A tyrosine, following a glycine and a serine in a short loop between two strands, marks this site on a PRC-barrel domain-containing protein from Actinomycetes. The binder is a nanobody of 112 residues, numbered sequentially along its chain, as is the target. All structures and outcomes here are computer predictions, and none has been measured.

Target: MLFSEATGRTVISTSTAETVGTVAGLLIDAATARIVAVQLKKTSGNGDTLHWPDLTSFGADRVTVPNADVVTTATGTAADLGTKSTELLGKRLLTDAGTEIGTVDDIDFDPASGVVIALRTRDGAVDGDRLIGCGSYAVIVKHS

Starting nanobody: EVQLVESGGGLVQAGGSLRLSCVASGIPIEEYALAWYRQPPGNERDWVATIVGRSTTYADSVKGRFTVSRDNAKNTLYLQMNSLEPEDTATYYCWDMEQGIWGQGTLVTVSS

Predicted complex (target, then binder):
């Protein structure tokens, strides 16, 4: 599933069938190449963060959760990542040998597991298992 | 604010050794991709070595002679340079590759 296709997707509570919010972003732990949380907008409460384990399903049409209470403020890894960088799209892509190989145009992820499958560039895809770091300046991958 | 400050440069004879230090503030260095670069007089900056987590990577020209390491308690990155050659003469920089922050550099001159 592409991150660009996931943005704007409605989040629905299965217990009430009501809208909880909409997908605004994904928090990715570059060290593990996994989505740790979904950032939401238009939420009814004070929280804007949906931690990955609290999802019921990341579906093709909508995201589902058990209830609105799983949307909270960021904790654990998700809170820590909020201080490094939250924007991967458009970011420089550097190898660990210091070579710039393009920019991140999109992210392909597995909606069942939250694993980053690939980073998409103009010149092709970089396997998600090469991902090792991400900051405000660049996403870092193994030069392989 | 992230800052990187290099030190330990100087004049050394060929075959000698130096250890460069890069003291970081504003980040815990063990959590970031950090690199050493060097700029020979009149040339562009060249990549020397990178450390990410427990992984290290070296340019072919320095493999077996240079070792990158860090001391997390001192928040300091090191470059141990052995068997120095005149071609190693450069200003050496540490770089936070994730945030794009450069140090001010430290000059190493290797005399024949």
């Amino acid at each position: 599933m592409l991150f660009s296709e996931a943005t704007g997707r409605t989040v629905i509570s299965t217990s009430t069938a009501e809208t909880v919010g909409t997908v605004a972003g994904l928090l990715i732990d570059a060290a593990t190449a996994r989505i740790v949380a979904v950032q939401l907008k238009k939420t009814s409460g004070n929280g804007d963060t949906l931690h990955w384990p609290d999802l019921t399903s990341f579906g093709a049409d909508r995201v589902t959760v058990p209830n609105a209470d799983v949307v909270t403020t960021a904790t654990g890894t998700a809170a820590d990542l909020g201080t490094k960088s939250t924007e991967l799209l458009g970011k420089r892509l550097l190898t660990d040998a210091g070579t710039e190989i393009g920019t991140v145009d999109d992210i392909d992820f597995d909606p069942a597991s939250g694993v980053v499958i690939a980073l998409r560039t103009r010149d092709g895809a970089v396997d998600g298992d090469r991902l090792i770091g991400c900051g405000s300046y660049a996403v870092i991958v193994k030069h392989s | 604010e992230v800052q990187l400050v290099e030190s330990g440069g100087g004049l050394v004879q060929a075959g000698g050794s130096l250890r460069l230090s890069c003291v970081a503030s504003g980040i815990p260095i063990e959590e970031y991709a950090l690199a050493w670069y060097r700029q020979p007089p009149g040339n562009e900056r060249d990549w020397v070595a990178t450390i990410v987590g427990r992984s290290t990577t070296y340019a072919d020209s320095v493999k077996g002679r240079f070792t990158v390491s860090r001391d997390n308690a001192k928040n300091t990155l090191y470059l141990q340079m052995n068997s120095l050659e005149p071609e190693d003469t450069a200003t050496y920089y540490c770089w936070d590759m994730e945030q794009g922050i450069w140090g001010q550099g430290t000059l190493v001159t290797v005399s024949s």

At the start, the nanobody's CDR3 runs along the target's S136, Y137 and A138, its CDR2 meets target D96 and I132, and its CDR1 reaches target K84. Each variant is made from the working design, the best so far, and compared with it. Mutations always refer to the nanobody.

The first variant is T50E/M97A. T50, in CDR2, packs against target D96 and hydrogen-bonds to its backbone, while M97, in CDR3, grazes the surrounding surface. In a word, the prediction is worse, and by a wide margin. No reliable pose emerges. A glutamate beside D96 may be repelled, though the shortened M97 could also be responsible.

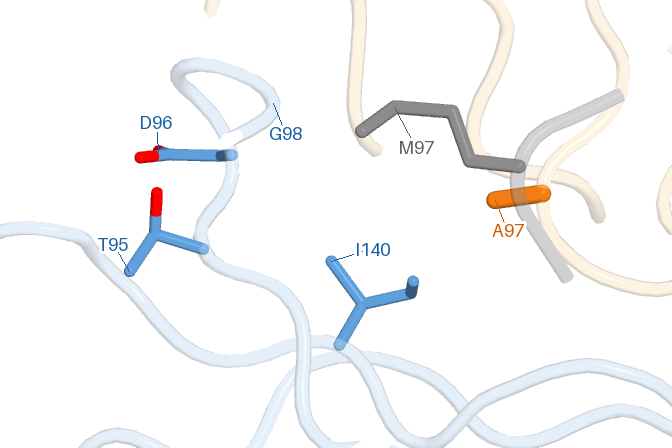
M97A on the earlier pose near target T95, D96, G98 and I140, with the old side chain gray, the new one orange and the target blue. Here and below, any dashes link polar atoms that lie close in one sampled model; some don't hold up in repeat predictions, and the text doesn't count them.

E98L replaces a CDR3 glutamate that forms a salt bridge with target K84 and pairs its backbone with S136 through A138. The mutation is neutral for predicted binding and is not kept. Leucine retains the backbone pairing and packs on target C134, G135 and I140, which may offset the lost salt bridge.

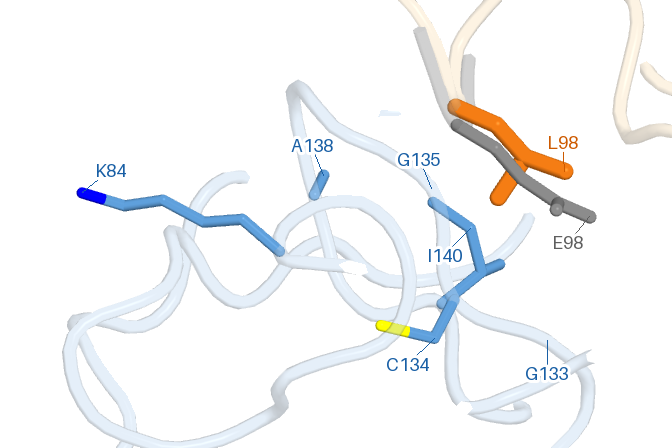
E98L among target K84, G133, C134, G135, A138 and I140.

G100D alters a CDR3 glycine that only brushes target Y137. So mutated, the nanobody is expected to bind more strongly, and this becomes the working design. The aspartate makes no lasting contact, but the pose shifts: nanobody E31 pairs its backbone with target S136, Y32 settles on S136 and Y137, and W95 leaves L94 and Y137. The benefit seems indirect, perhaps from restricting a flexible loop.

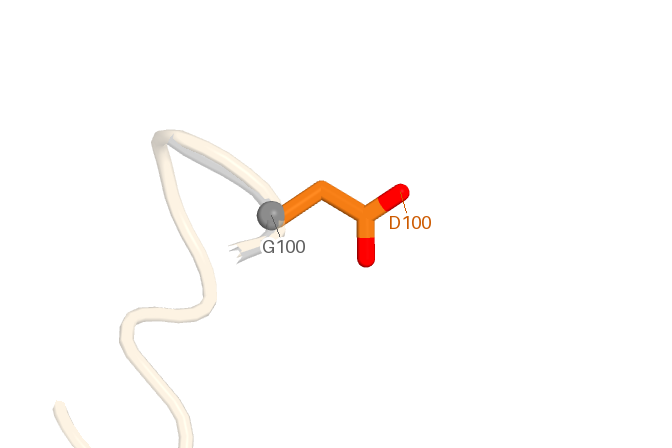
G100D, with the old binder superposed on the new pose.

In V52H/M97E, the CDR2 valine packs on target G133, C134 and I140, and the methionine lies loosely near L94 and D96. Applied to the working design, the pair strongly disfavors predicted binding. The complex has no dependable pose. Histidine may fit poorly on the nonpolar patch, or glutamate may be repelled by D96.

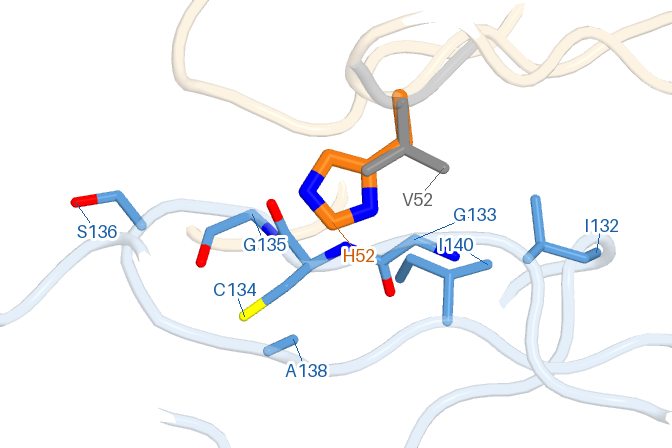
V52H on the earlier pose, by target I132 through S136, A138 and I140.

The next change is T50W/E98D. T50 still holds target D96, and E98 now lies along G135 through A138, with hydrogen bonds to R92, S136 and Y137. The computed outcome is a steep decline, without a credible pose. Tryptophan may be too bulky and aspartate too short, but their effects cannot be separated.

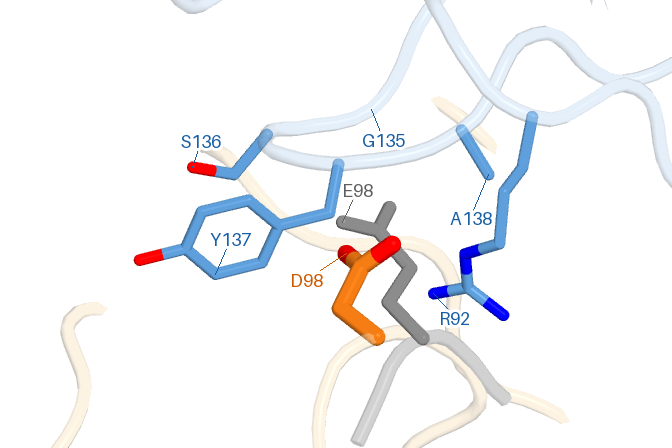
E98D on the earlier pose, beside target R92 and G135 through A138.

T50N changes only the threonine bonded to the backbone of target D96. Summed up briefly, predicted binding is much worse, and no convincing pose is found. Asparagine can also donate hydrogen bonds, so polarity alone seems insufficient. Threonine's compact shape and the position of its hydroxyl probably matter, which would also fit the glutamate and tryptophan variants.

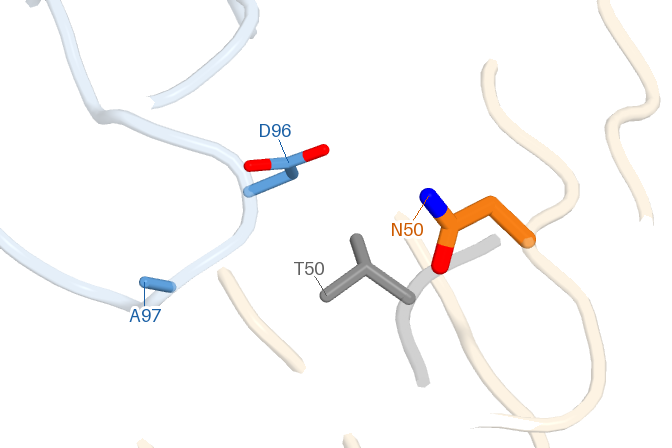
T50N beside target D96 and A97.

Y32Q/E98T replaces the CDR1 ring resting on target S136 and Y137, together with the glutamate bonded along that loop. The pair is unfavorable for predicted binding. The pose moves and Q32 finds no steady partner, while T98 keeps backbone pairing with S136 and Y137 but loses the bond to R92. New loop contacts from nanobody Q99 and D100 apparently fail to compensate.

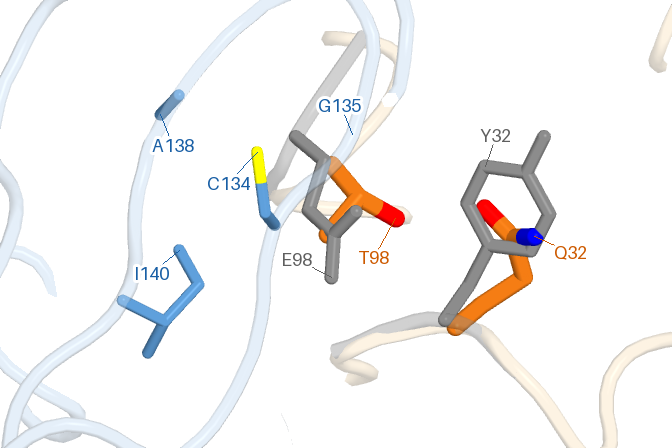
Y32Q/E98T, with the old binder on the new pose, near target C134, G135, A138 and I140.

S55R/E98Q changes the same glutamate and a CDR2 serine that packs on target I132 and bonds to its backbone. With these mutations, the nanobody is predicted to bind less strongly. R55 forms a salt bridge with target D96, and Q98 turns toward G133, C134 and I140. In the shifted pose, nanobody E31 and Y32 lose hold of the target loop, which may outweigh the new charge pair.

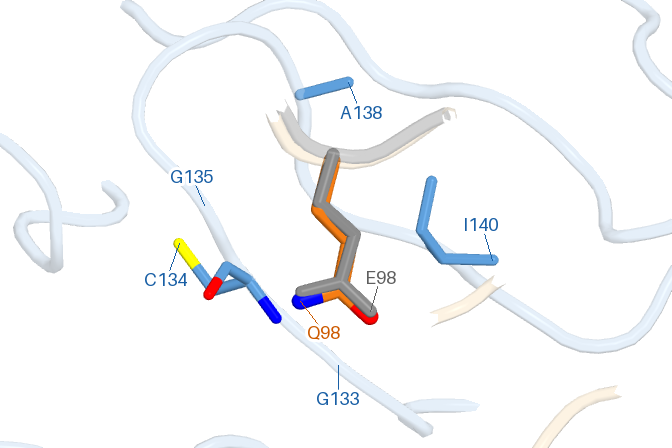
E98Q, with the old binder on the new pose, near target G133, C134, G135, A138 and I140.

V52I/E98D enlarges the valine on target G133, C134 and I140 and shortens the glutamate along the loop. In the working design, this combination heavily disfavors modelled binding. I52 spreads onto I132 and G135, but D98 no longer hydrogen-bonds to the backbone of S136 and Y137. Insufficient reach is a plausible cause, although crowding by isoleucine is not excluded.

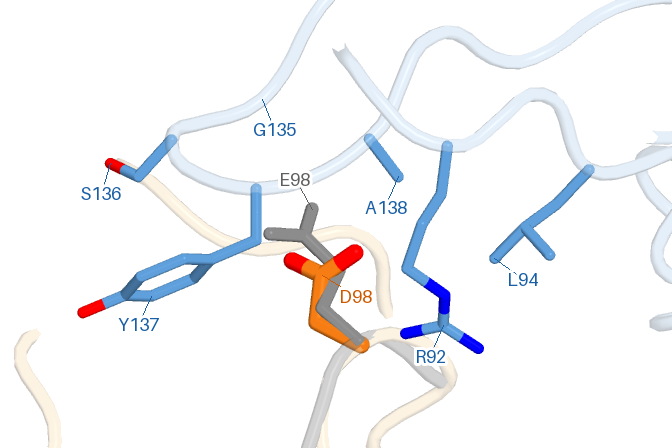
E98D near target R92, L94 and G135 through A138.

E31D shortens a CDR1 residue whose backbone pairs with target S136. The predicted result is an improvement, and the mutation is carried forward. D31 keeps the pairing and adds a hydrogen bond to S136. Elsewhere, nanobody R54 gains a salt bridge with target D29, and E98 bonds to the backbone of A138. The shorter acid may let the surfaces seat more closely.

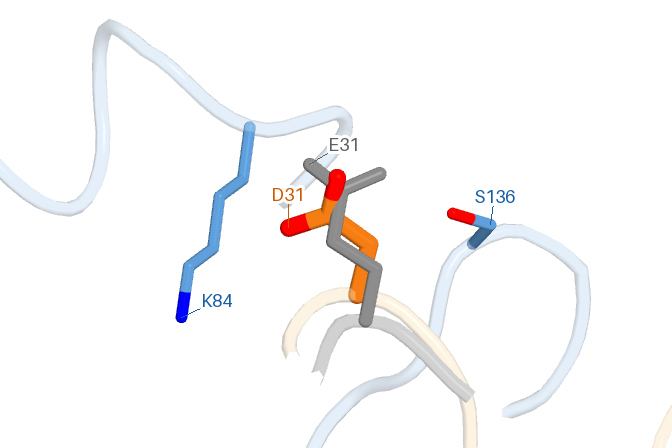
E31D beside target K84 and S136.

Q99L replaces a CDR3 glutamine that packs on target Y137. The prediction, in short, is far worse. Leucine makes only glancing contact with S136 and Y137, and framework W47 loses target H143. Its branched side chain may be unable to lie along the ring as glutamine does.

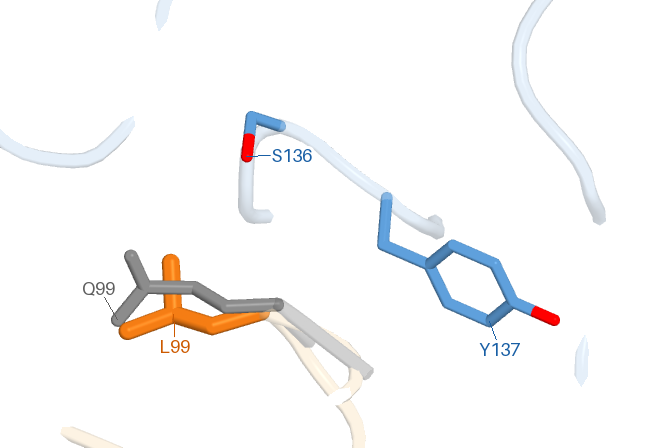
Q99L, with the old binder on the new pose, by target S136 and Y137.

Y32F/G53D removes the hydroxyl from the ring on target S136 and Y137 and adds a side chain to a CDR2 glycine with no regular contact. The variant is highly unfavorable for predicted binding and yields no reliable pose. The hydroxyl may matter, or CDR2 may need glycine's small size and flexibility.

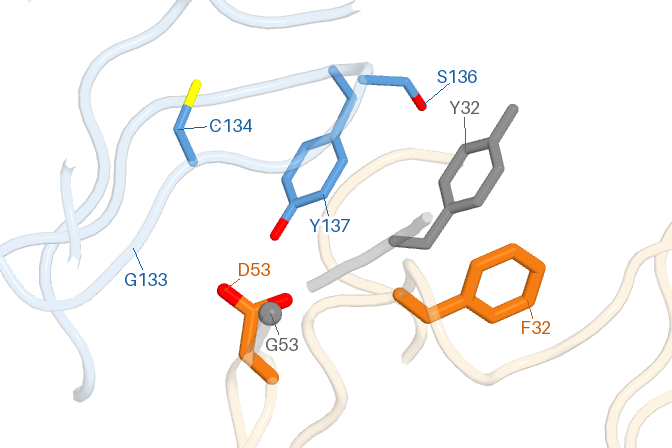
Y32F/G53D near target G133, C134, S136 and Y137.

Y32L/E98K alters that same tyrosine and the glutamate bonded to target R92 and the backbone of S136 through A138. A nanobody carrying both is expected to bind much less strongly, and its placement is uncertain. Leucine lacks the flat ring, and lysine brings positive charge near R92. Either could be costly.

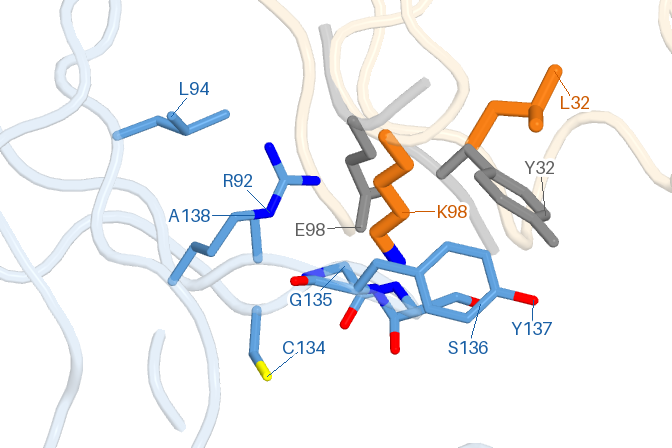
Y32L/E98K on the earlier pose, near target R92, L94 and C134 through A138.

P28N/S55G changes a CDR1 proline with no stable contact and the serine bonded to target I132. Introduced into the working design, the pair favors predicted binding, and both mutations are kept. N28 stays free of the target and G55 scarcely reaches I132. The contacts do not explain the gain.

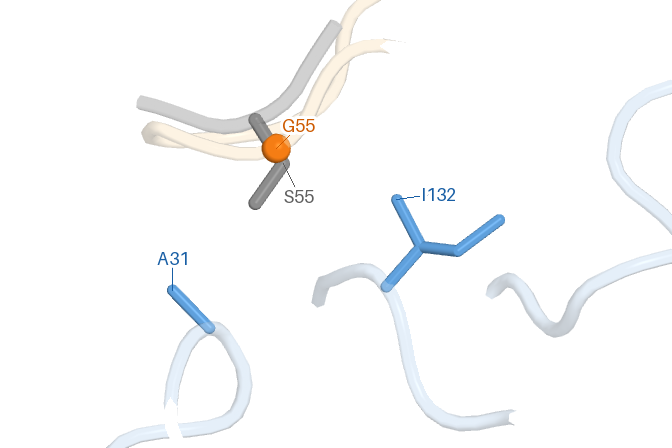
S55G near target A31 and I132.

Y32Q now appears alone, removing the ring from target S136 and Y137. The computed outcome is a large decline. Glutamine makes no lasting contact, while nanobody E98 loses its packing on target A138 and Q99 leaves Y137. The tyrosine probably both covers the loop and steadies CDR3 against it.

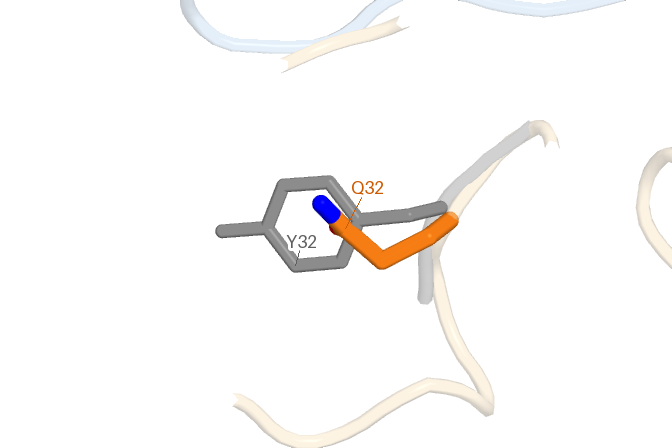
Y32Q, with the old binder superposed on the new pose.

M97K/Q99N replaces the methionine on target D96 and the glutamine on Y137. Put simply, predicted binding is far worse, with no trustworthy pose. Lysine might pair with D96, but it could also bury a charge near L94 and I140, and asparagine may fall short of Y137.

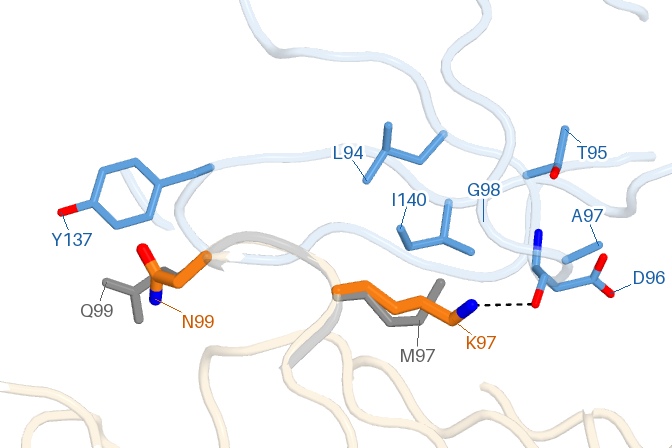
M97K/Q99N near target L94 through G98, Y137 and I140.

E30M/T57S changes a CDR1 glutamate without a steady partner and a CDR2 threonine that bonds to target D96 and packs on D96 and I132. The pair is favorable for predicted binding and joins the working design. S57 keeps its hold on D96 but leaves I132, and M30 gains no stable contact. Removing a negative charge near an acidic target might help, but neither mutation can be credited alone.

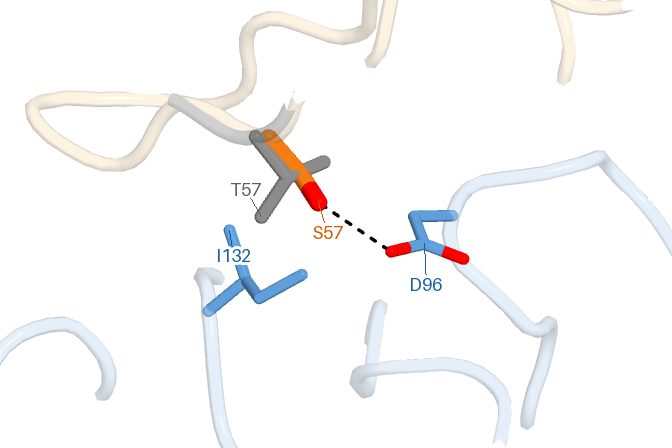
T57S beside target D96 and I132.

A33S adds a hydroxyl to a CDR1 alanine that packs on target I140. With this mutation, the nanobody is predicted to bind much more weakly. Serine still touches I140, but nanobody E98 loses target G135 and Q99 loses Y137. A polar group against isoleucine probably pays a desolvation cost and unsettles CDR3.

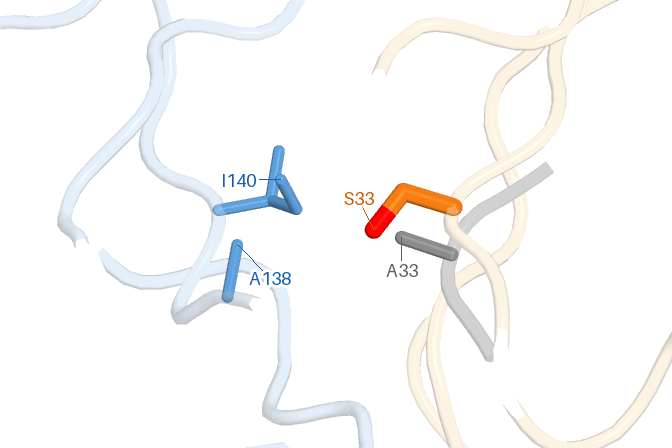
A33S beside target A138 and I140.

The best design overall carries P28N/E30M/E31D/S55G/T57S/G100D. Its predicted binding is far better than that of the starting nanobody, and its interface is modelled with confidence.

Final nanobody: EVQLVESGGGLVQAGGSLRLSCVASGINIMDYALAWYRQPPGNERDWVATIVGRGTSYADSVKGRFTVSRDNAKNTLYLQMNSLEPEDTATYYCWDMEQDIWGQGTLVTVSS

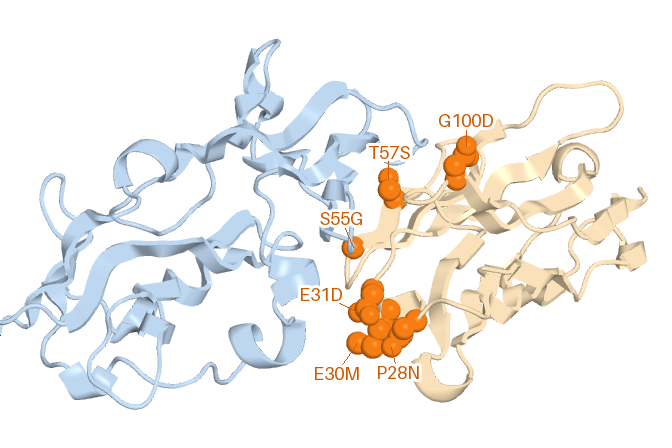
The final complex, with the target pale blue, the nanobody pale orange and the mutated side chains as orange spheres.

The predictions favor a binder that embraces the target's S136–Y137 loop, using a short acid at 31, tyrosine at 32 and glutamine at 99. Glutamate at 98 bonds along the loop's backbone, although leucine does about as well in the starting design. Around target D96, the preference is for small hydroxyl residues, T50 and S57, supported by W47 and M97. The patch around target I140 suits the small nonpolar A33 and V52. At the edges, nanobody D31 and R54 pair with target K84 and D29 in the final model, and aspartate is preferred to glycine at 100 despite making no steady contact.

The clearest things to avoid are asparagine at 50, glutamine at 32, serine at 33 and leucine at 99, each sharply unfavorable in prediction on its own. Charge at 97, more bulk at 50 or 52, and aspartate or lysine at 98 are also suspect, though seen only alongside other mutations.